# A nanobody against a Mycobacteriales phosphodiesterase

Target phosphodiesterase: MSDKTTGQARPLIGYVTHEIAPQITPAPIGRAWMSEMRQGWPHRCLPMLIANQSGWEVRNRNAFTATWMGGDDRTNLMIAPDTRESGQFLPSSHFGYGILTWHLPMLFRTPPGYNLLVRGPANHPKDAISPLEGIVETDWSSSSFSMNWKFTREFMPVRFEVDEPICMIVPQRRAELEEFAPELRPIESDEELHRKHEFFLGSRGALGREQEAADGATGERVPWQGDYTRGRHSDGESGADDHQTRRRLRPFAAPQPEHRD

Starting nanobody, numbered sequentially along its chain: QVQLQESGGGLVQAGGSLRLSCTTSGLTSGFSFLSWFRQAPGEEREFVGAINYKDGKTDYADSVKGRFTISRDNAKNTFYLQMNSLKTEDTAVYYCAAQKQDYGENPYTKVYWGQGTQVTVSS

Folding the sequences together gives this model.
């Protein structure tokens, strides 16, 4: 019965357990820090752009600053909300050990045989705190959804803004990783791959020399190798037919519960 | 239930000192921090400092470090904000707050607030 959904959209269902719920949306392609870097260089890295878009993000509801005062006791995590009305959905020190926990009013369901990876937002560096990850068997589990971040520095205030992403969810097929048979081999064992890689290395060297020769003449730098972005080998041969230059995740469909701040 | 009441606000000249008090009642188990916040007109509420309820460790906003000190008197259920070397920028309504962790089925942090006391620093 469930095999008849092959080739059709697989359901990913979020059950909202409270009248007020955080926003959950497809992860955007860009990051503020990527746009703030000189020349916008990170926006040219297709692997990062695909990673950025490879899940749905849950966003922080209420702005606050949190500080870990060291030690393992749950009482060692101070949370300072911006306003008196920021009472609901504030994270807590549920576990101690400098772990900040959001208890989200959501429960997820995936299709049979799919897990849900709960991780930090992709390419979202943050000082003094790091997201923790978990994999939940959401095809059967009825457990509450939570997201954890672990402080890495004492006495360093960490700010979370309204709408800042706090986690990313990614469906994954259960036991798929165990199907792989990893092996290490010298590159010379595959003559064609070795030749293409040598071509790639030579191509990169030539671009560097062209860039040095062309600087100042056009006022614009010759870009990095764009072959991967175009889905090609450096020798011009096509890569995969299903090459991705972006992800097009579907948003969660309405209705959502009425929201009141 | 939980009640917090600030007192000790008023007018003070720049460079002067003032001590605020927060009298508490109904603080049961689960409280982690006693804190001071302030809010100037038209601005967001700003963290000033906190004292850990269990071990007495303190932390302060950078803007007040070295000038403000938090202490408490458990016998009187009162904690204090000693403000020294006051500046006109310190003018605000000051609020005390208490942070509690709820460890039930859906644990969350809850913050209880006092009513506020006005501090005005004149040049």
């Amino acid at each position: 019965m469930s095999d008849k959904t092959t080739g059709q959209a697989r359901p990913l269902i979020g059950y909202v357990t409270h009248e007020i719920a955080p926003q959950i949306t497809p992860a955007p392609i860009g990051r503020a820090w990527m746009s703030e870097m000189r020349q916008g260089w990170p926006h040219r890295c297709l692997p990062m752009l695909i990673a950025n878009q490879s899940g749905w993000e849950v966003r922080n509801r209420n702005a606050f600053t949190a500080t870990w005062m060291g030690g393992d006791d749950r009482t060692n995590l101070m949370i300072a909300p911006d306003t008196r009305e920021s009472g609901q959905f504030l994270p807590s020190s549920h576990f101690g050990y400098g772990i900040l926990t959001w208890h989200l009013p959501m429960l997820f369901r995936t299709p049979p045989g799919y897990n849900l990876l709960v991780r930090g937002p992709a390419n979202h560096p943050k000082d003094a705190i790091s997201p923790l990850e978990g994999i939940v068997e959401t095809d059967w589990s009825s457990s509450s959804f939570s997201m954890n971040w672990k402080f890495t520095r004492e006495f360093m205030p960490v700010r979370f803004e309204v709408d800042e992403p706090i986690c990313m969810i990614v469906p994954q097929r259960r036991a798929e990783l165990e199907e792989f048979a990893p092996e290490l081999r010298p590159i010379e064992s595959d003559e064609e791959l070795h030749r293409k890689h040598e071509f790639f290395l030579g191509s990169r060297g030539a671009l560097g020399r062209e860039q040095e020769a062309a600087d100042g003449a056009t006022g614009e730098r010759v870009p990095w190798q764009g072959d991967y972005t175009r889905g090609r080998h450096s020798d011009g041969e096509s890569g995969a037919d299903d090459h991705q230059t972006r992800r097009r995740l579907r948003p969660f469909a309405a209705p959502q519960p009425e929201h009141r701040d | 239930q939980v009640q917090l009441q600030e007192s000790g606000g008023g007018l003070v000249q720049a460079g002067g000192s003032l001590r605020l008090s927060c009298t508490t009642s109904g603080l049961t188990s689960g409280f982690s921090f006693l804190s001071w916040f302030r809010q100037a007109p038209g601005e967001e509420r700003e963290f000033v400092g906190a004292i850990n309820y269990k071990d007495g460790k303190t932390d302060y906003a950078d803007s007040v470090k070295g000038r403000f000190t938090i202490s408490r008197d458990n016998a009187k259920n009162t904690f204090y904000l000693q403000m020294n070397s006051l500046k006109t920028e310190d003018t605000a309504v000051y609020y005390c707050a208490a942070q509690k962790q709820d460890y039930g089925e859906n644990p969350y942090t809850k913050v209880y607030w006092g009513q506020g006391t006005q501090v005005t620093v004149s040049s």

All structures and binding effects here are computed predictions, not measurements.

## Contacts across the three CDRs

Q: What does p.Ser32Leu/p.Tyr103Gln, in CDR1 and CDR3, do to the starting nanobody, our baseline?

A: The variant is predicted to bind far more weakly. Originally, Ser32 rests against target Thr75 and Tyr103 against target Arg74. The variant cannot be placed reliably, and neither replacement can be singled out.

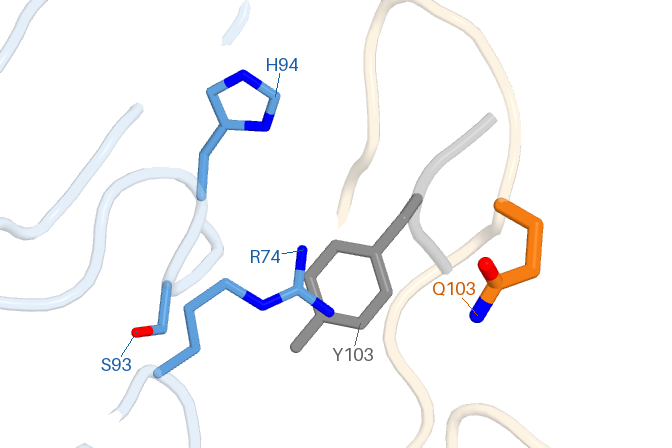
p.Tyr103Gln with target Arg74, Ser93 and His94, showing the old side chain in gray, the new in orange and target residues in blue. The close-ups each come from a single predicted structure, whose polar contacts are dashed; the description keeps to bonds found in a majority of the models.

Q: How does p.Asn52Thr/p.Thr109Asn, in CDR2 and CDR3, fare?

A: The modelled interface deteriorates sharply. Baseline Asn52 hydrogen-bonds to target Asn76 and the Thr75 backbone, while Thr109 touches target Ile79 and bonds to the Pro91 backbone. Changing polar side-chain reach could disrupt either site, but no dependable pose emerges.

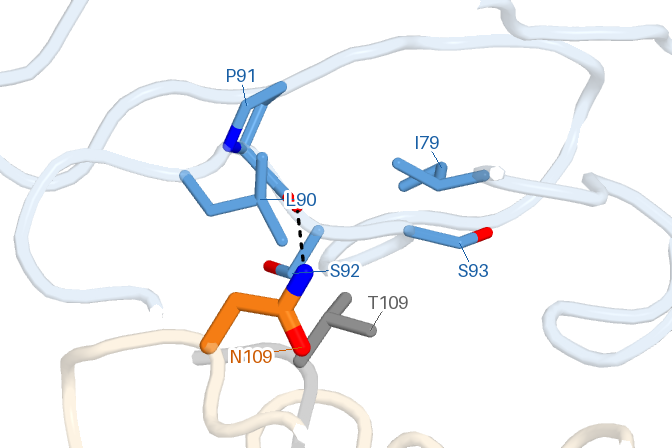
p.Thr109Asn with target Ile79, Pro91 and Ser92.

Q: What about p.Phe33Leu in CDR1?

A: It is expected to be a much weaker binder. Phe33 lies against target Met69, Asn76, Leu77 and Met78. Leucine may fit this patch poorly, although its pose is too uncertain to tell.

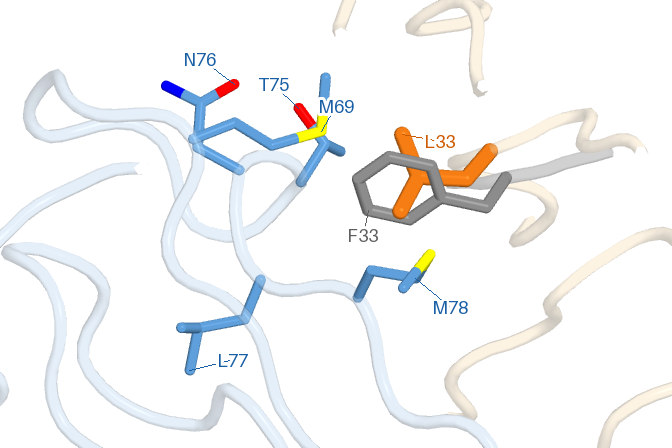
p.Phe33Leu with target Met69, Asn76, Leu77 and Met78.

Q: What follows from p.Asp59Glu in CDR2?

A: It underperforms in silico. Asp59 touches target Met69. Glutamate keeps the charge but is one carbon longer, perhaps awkward beside this nonpolar neighbor. Its placement is unresolved.

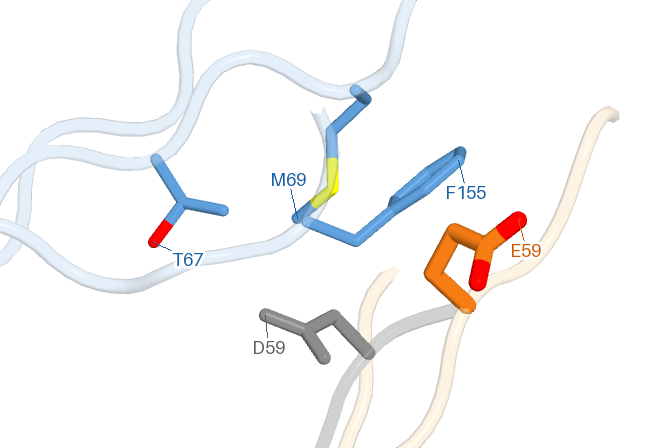
p.Asp59Glu with target Thr67, Met69 and Phe155.

Q: What is the effect of p.Tyr103Phe?

A: Predicted binding is essentially unchanged, so the baseline stays. Both rings lean on target Arg74, suggesting that the hydroxyl adds little. Elsewhere, binder Lys54 shifts its packing from target Asp73 to Thr75, and binder Pro107 gains a backbone hydrogen bond to target Ser92.

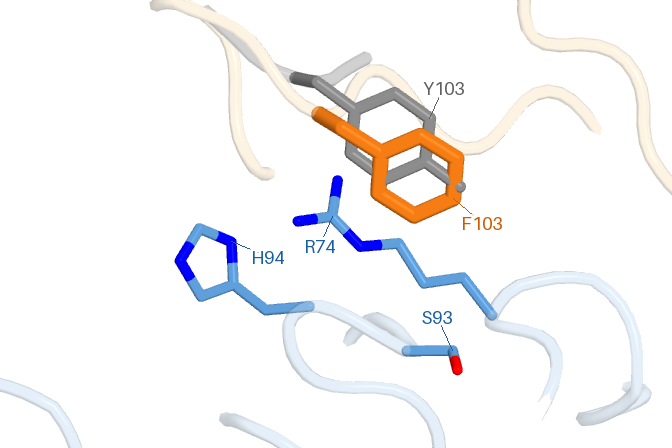
p.Tyr103Phe with target Arg74, Ser93 and His94.

Q: How does p.Asn52Glu/p.Tyr103Leu compare?

A: It is predicted to bind more weakly. Glutamate removes the amide that bonds to target Thr75 and Asn76, and leucine removes the ring beside target Arg74. Either could matter, and no trustworthy pose is available.

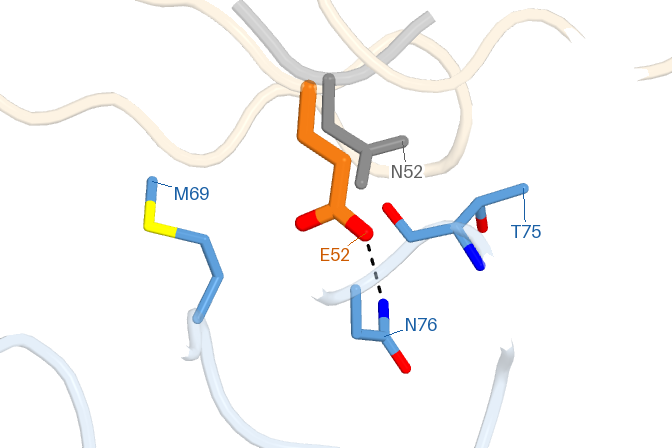
p.Asn52Glu with target Met69, Thr75 and Asn76.

Q: And p.Ser32Arg?

A: This variant underperforms badly in silico, with no well-defined binding arrangement. The spot beside target Thr75 may suit compact serine better than a long, charged side chain.

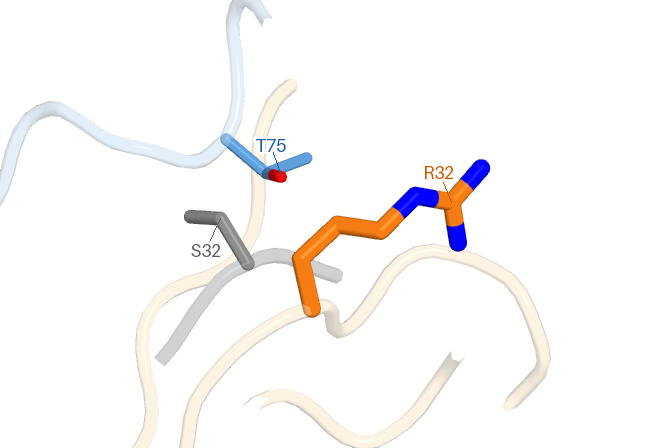
p.Ser32Arg with target Thr75.

## The target's strands and neighboring loops

Q: What happens with p.Tyr108Thr in CDR3?

A: The modelled interface improves, and this becomes the baseline. Tyr108 only grazes target Leu90 and Ser92, whereas Thr108 hydrogen-bonds to the Leu90 backbone. Binder Thr109 also gains a backbone-to-backbone bond with target Pro91. The shorter polar residue plausibly lets the two loops fit more closely.

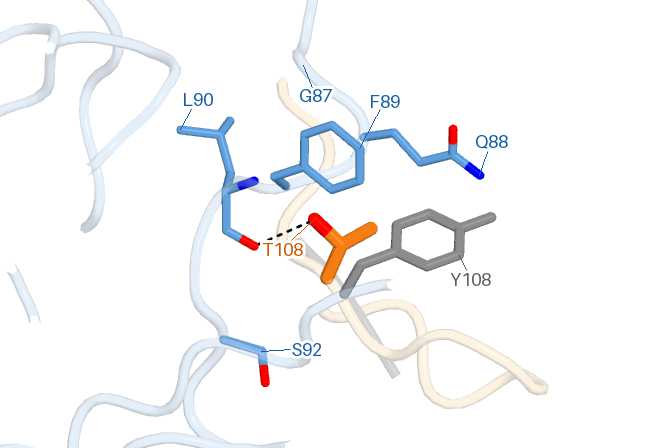
p.Tyr108Thr with target Phe89, Leu90 and Ser92.

Q: How does p.Phe33Ile/p.Asn52Asp perform?

A: Much weaker binding is predicted, and the pose is uncertain. The binder loses the ring against target Met69 and Asn76 through Met78, plus the amide bonding to target Thr75 and Asn76. Aspartate's side chain cannot donate hydrogen bonds, but the pair does not isolate that effect.

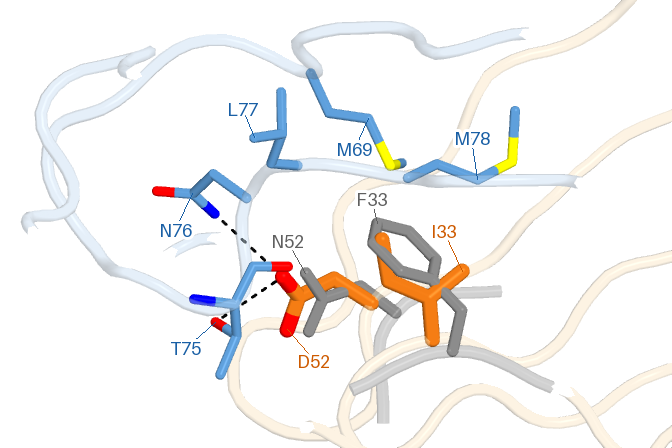
p.Phe33Ile/p.Asn52Asp with target Met69, Thr75, Asn76 and Met78.

Q: What does p.Ser35Val/p.Gln99Met, in CDR1 and CDR3, do?

A: It is expected to be a weaker binder. Serine and valine alike only brush target Met78. Gln99 hydrogen-bonds to the backbone of target Leu77 and Ile79, whereas Met99 merely touches target Ile79 and Ala80. Losing those bonds is a likely cost, though valine may contribute.

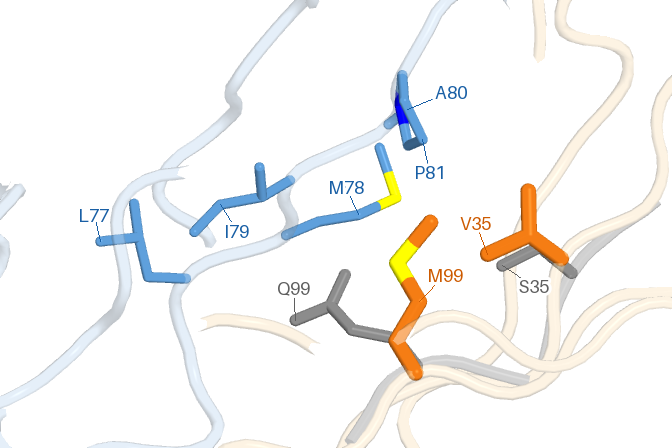
p.Ser35Val/p.Gln99Met with target Leu77, Met78, Ile79 and Ala80.

Q: What comes of p.Ser32Pro/p.Pro107Gly, in CDR1 and CDR3?

A: The modelled interface deteriorates severely, leaving no reliable pose. Baseline Ser32 touches target Thr75, and Pro107 touches target His103. Proline restricts a backbone and glycine loosens it, so either loop might change shape.

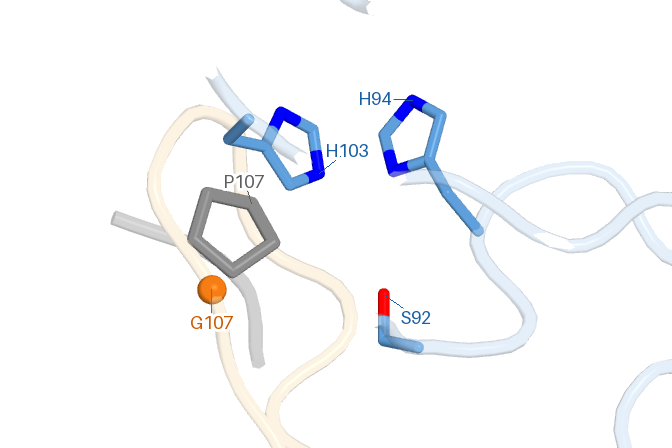
p.Pro107Gly with target Ser92, His94 and His103.

Q: How does p.Ser32Ala fare?

A: It underperforms in silico. Alanine still touches target Thr75, so local contacts do not explain the result. Elsewhere, binder Asp59 loses contact with target Phe155 and the backbone-to-backbone bond between binder Thr109 and target Pro91 disappears, while binder Gly114 gains a bond to target Arg84.

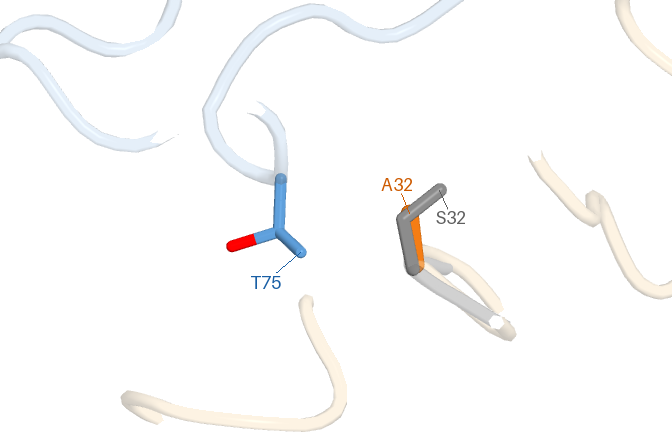
p.Ser32Ala with target Thr75.

## Around the target's histidines

Q: What is the effect of p.Tyr103Glu/p.Asn106Tyr in CDR3?

A: It is predicted to bind more tightly, and both replacements join the baseline. Where Tyr103 only leaned on target Arg74, Glu103 forms a salt bridge with it and hydrogen-bonds to target His94. Asn106 touches and bonds to target His18, whereas the larger Tyr106 bonds to target Thr17 and nestles against His18, Phe89, Leu104 and Pro105. Charge pairing and wider packing could both help.

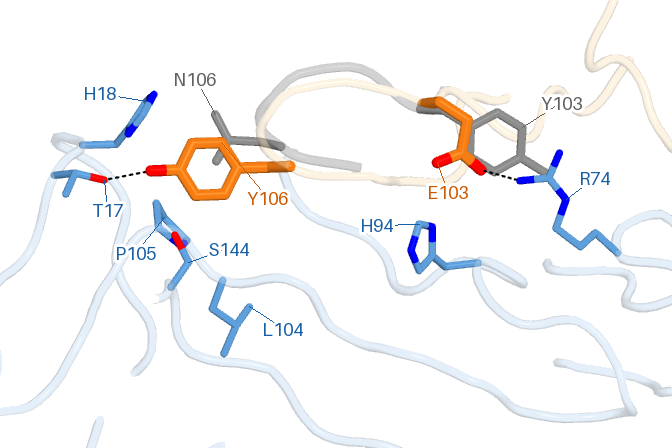
p.Tyr103Glu/p.Asn106Tyr with target Thr17, His18, Arg74 and His94.

Q: What about p.Pro107Arg?

A: A weaker binder is expected. Like proline, arginine touches target His94 and His103, and it adds a hydrogen bond to His94. However, binder Tyr106 loses contact with target Leu104, so proline's rigidity may help position its neighbor.

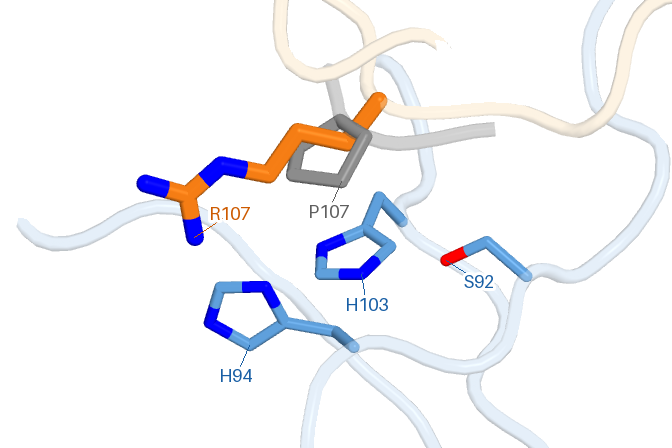
p.Pro107Arg with target Ser92, His94 and His103.

Q: How does p.Tyr106Ser compare?

A: The modelled interface deteriorates. Serine keeps none of tyrosine's contacts steadily, and binder Pro107 loses its contact with target His94. A hydroxyl alone seems insufficient without the ring's reach and surface.

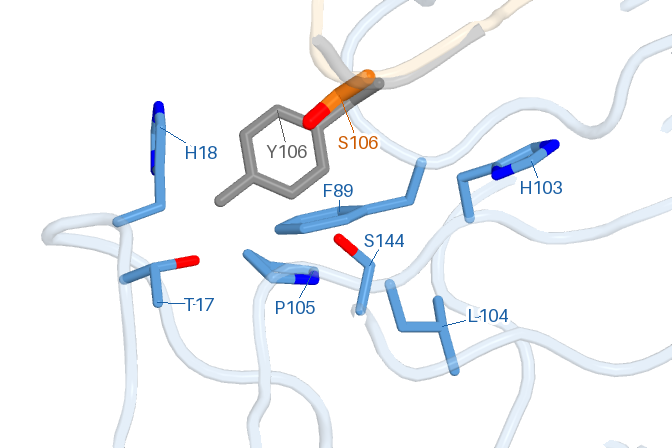
p.Tyr106Ser with target Thr17, His18, Phe89, Leu104 and Pro105.

## Around the target's Arg74 loop

Q: What happens with p.Phe33Ile/p.Gln101Asn, in CDR1 and CDR3?

A: It outperforms the baseline in silico, and both replacements are kept. Of Phe33's contacts, Ile33 retains only target Met78. Gln101 touches target Ser92 and Ser93 and bonds to the Ser93 backbone, whereas Asn101 bonds to the target's Arg74 backbone.

In CDR2, binder Asn52 gains a hydrogen bond to target Thr75, Lys54 packs against target Asp73, and Lys57 bonds to the target's Gly70 backbone. A repulsion between binder Glu44 and target Asp82 disappears, as does packing of binder Asp59 on target Met69 and binder Gln99 on target Ile79. The binder may settle closer to this loop, but neither replacement earns sole credit. Ile33's poor showing alongside Asp52 suggests that context matters.

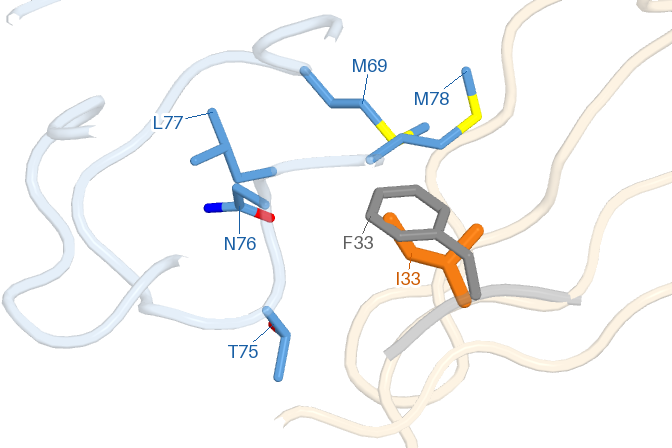
p.Phe33Ile with target Met69, Asn76, Leu77 and Met78.

## The whole interface

The best design is p.Phe33Ile/p.Gln101Asn/p.Tyr103Glu/p.Asn106Tyr/p.Tyr108Thr. It has a confidently modelled interface and is predicted to bind far more tightly than the starting nanobody.

Final sequence: QVQLQESGGGLVQAGGSLRLSCTTSGLTSGFSILSWFRQAPGEEREFVGAINYKDGKTDYADSVKGRFTISRDNAKNTFYLQMNSLKTEDTAVYYCAAQKNDEGEYPTTKVYWGQGTQVTVSS

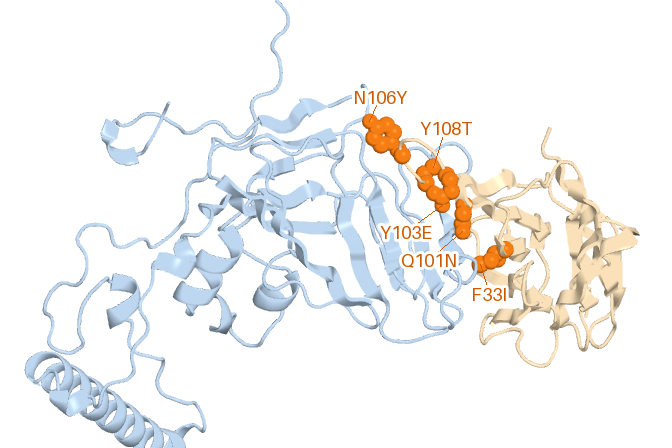
The final complex, with the target pale blue, the binder pale orange and side chains differing from the start as orange spheres.

The predictions favor polar side chains that reach the target's backbone: binder Asn52 at target Thr75, Gln99 at Leu77 and Ile79, Asn101 at Arg74, Thr108 at Leu90, and Thr109 at Pro91. They also favor opposite charges, with binder Lys54 facing target Asp73 and Glu103 facing Arg74. Packing comes from a large aromatic at binder position 106, proline at 107 and a hydrophobic residue at 33 against target Met78. Support for Ile33, Asn101 and Glu103 comes only from paired replacements.

The predictions argue against replacing binder Ser32, lengthening Asp59, shrinking Tyr106 to serine, or placing leucine at 33 or arginine at 107. Variants altering Asn52 or Gln99 also fare worse, though each carries a second replacement.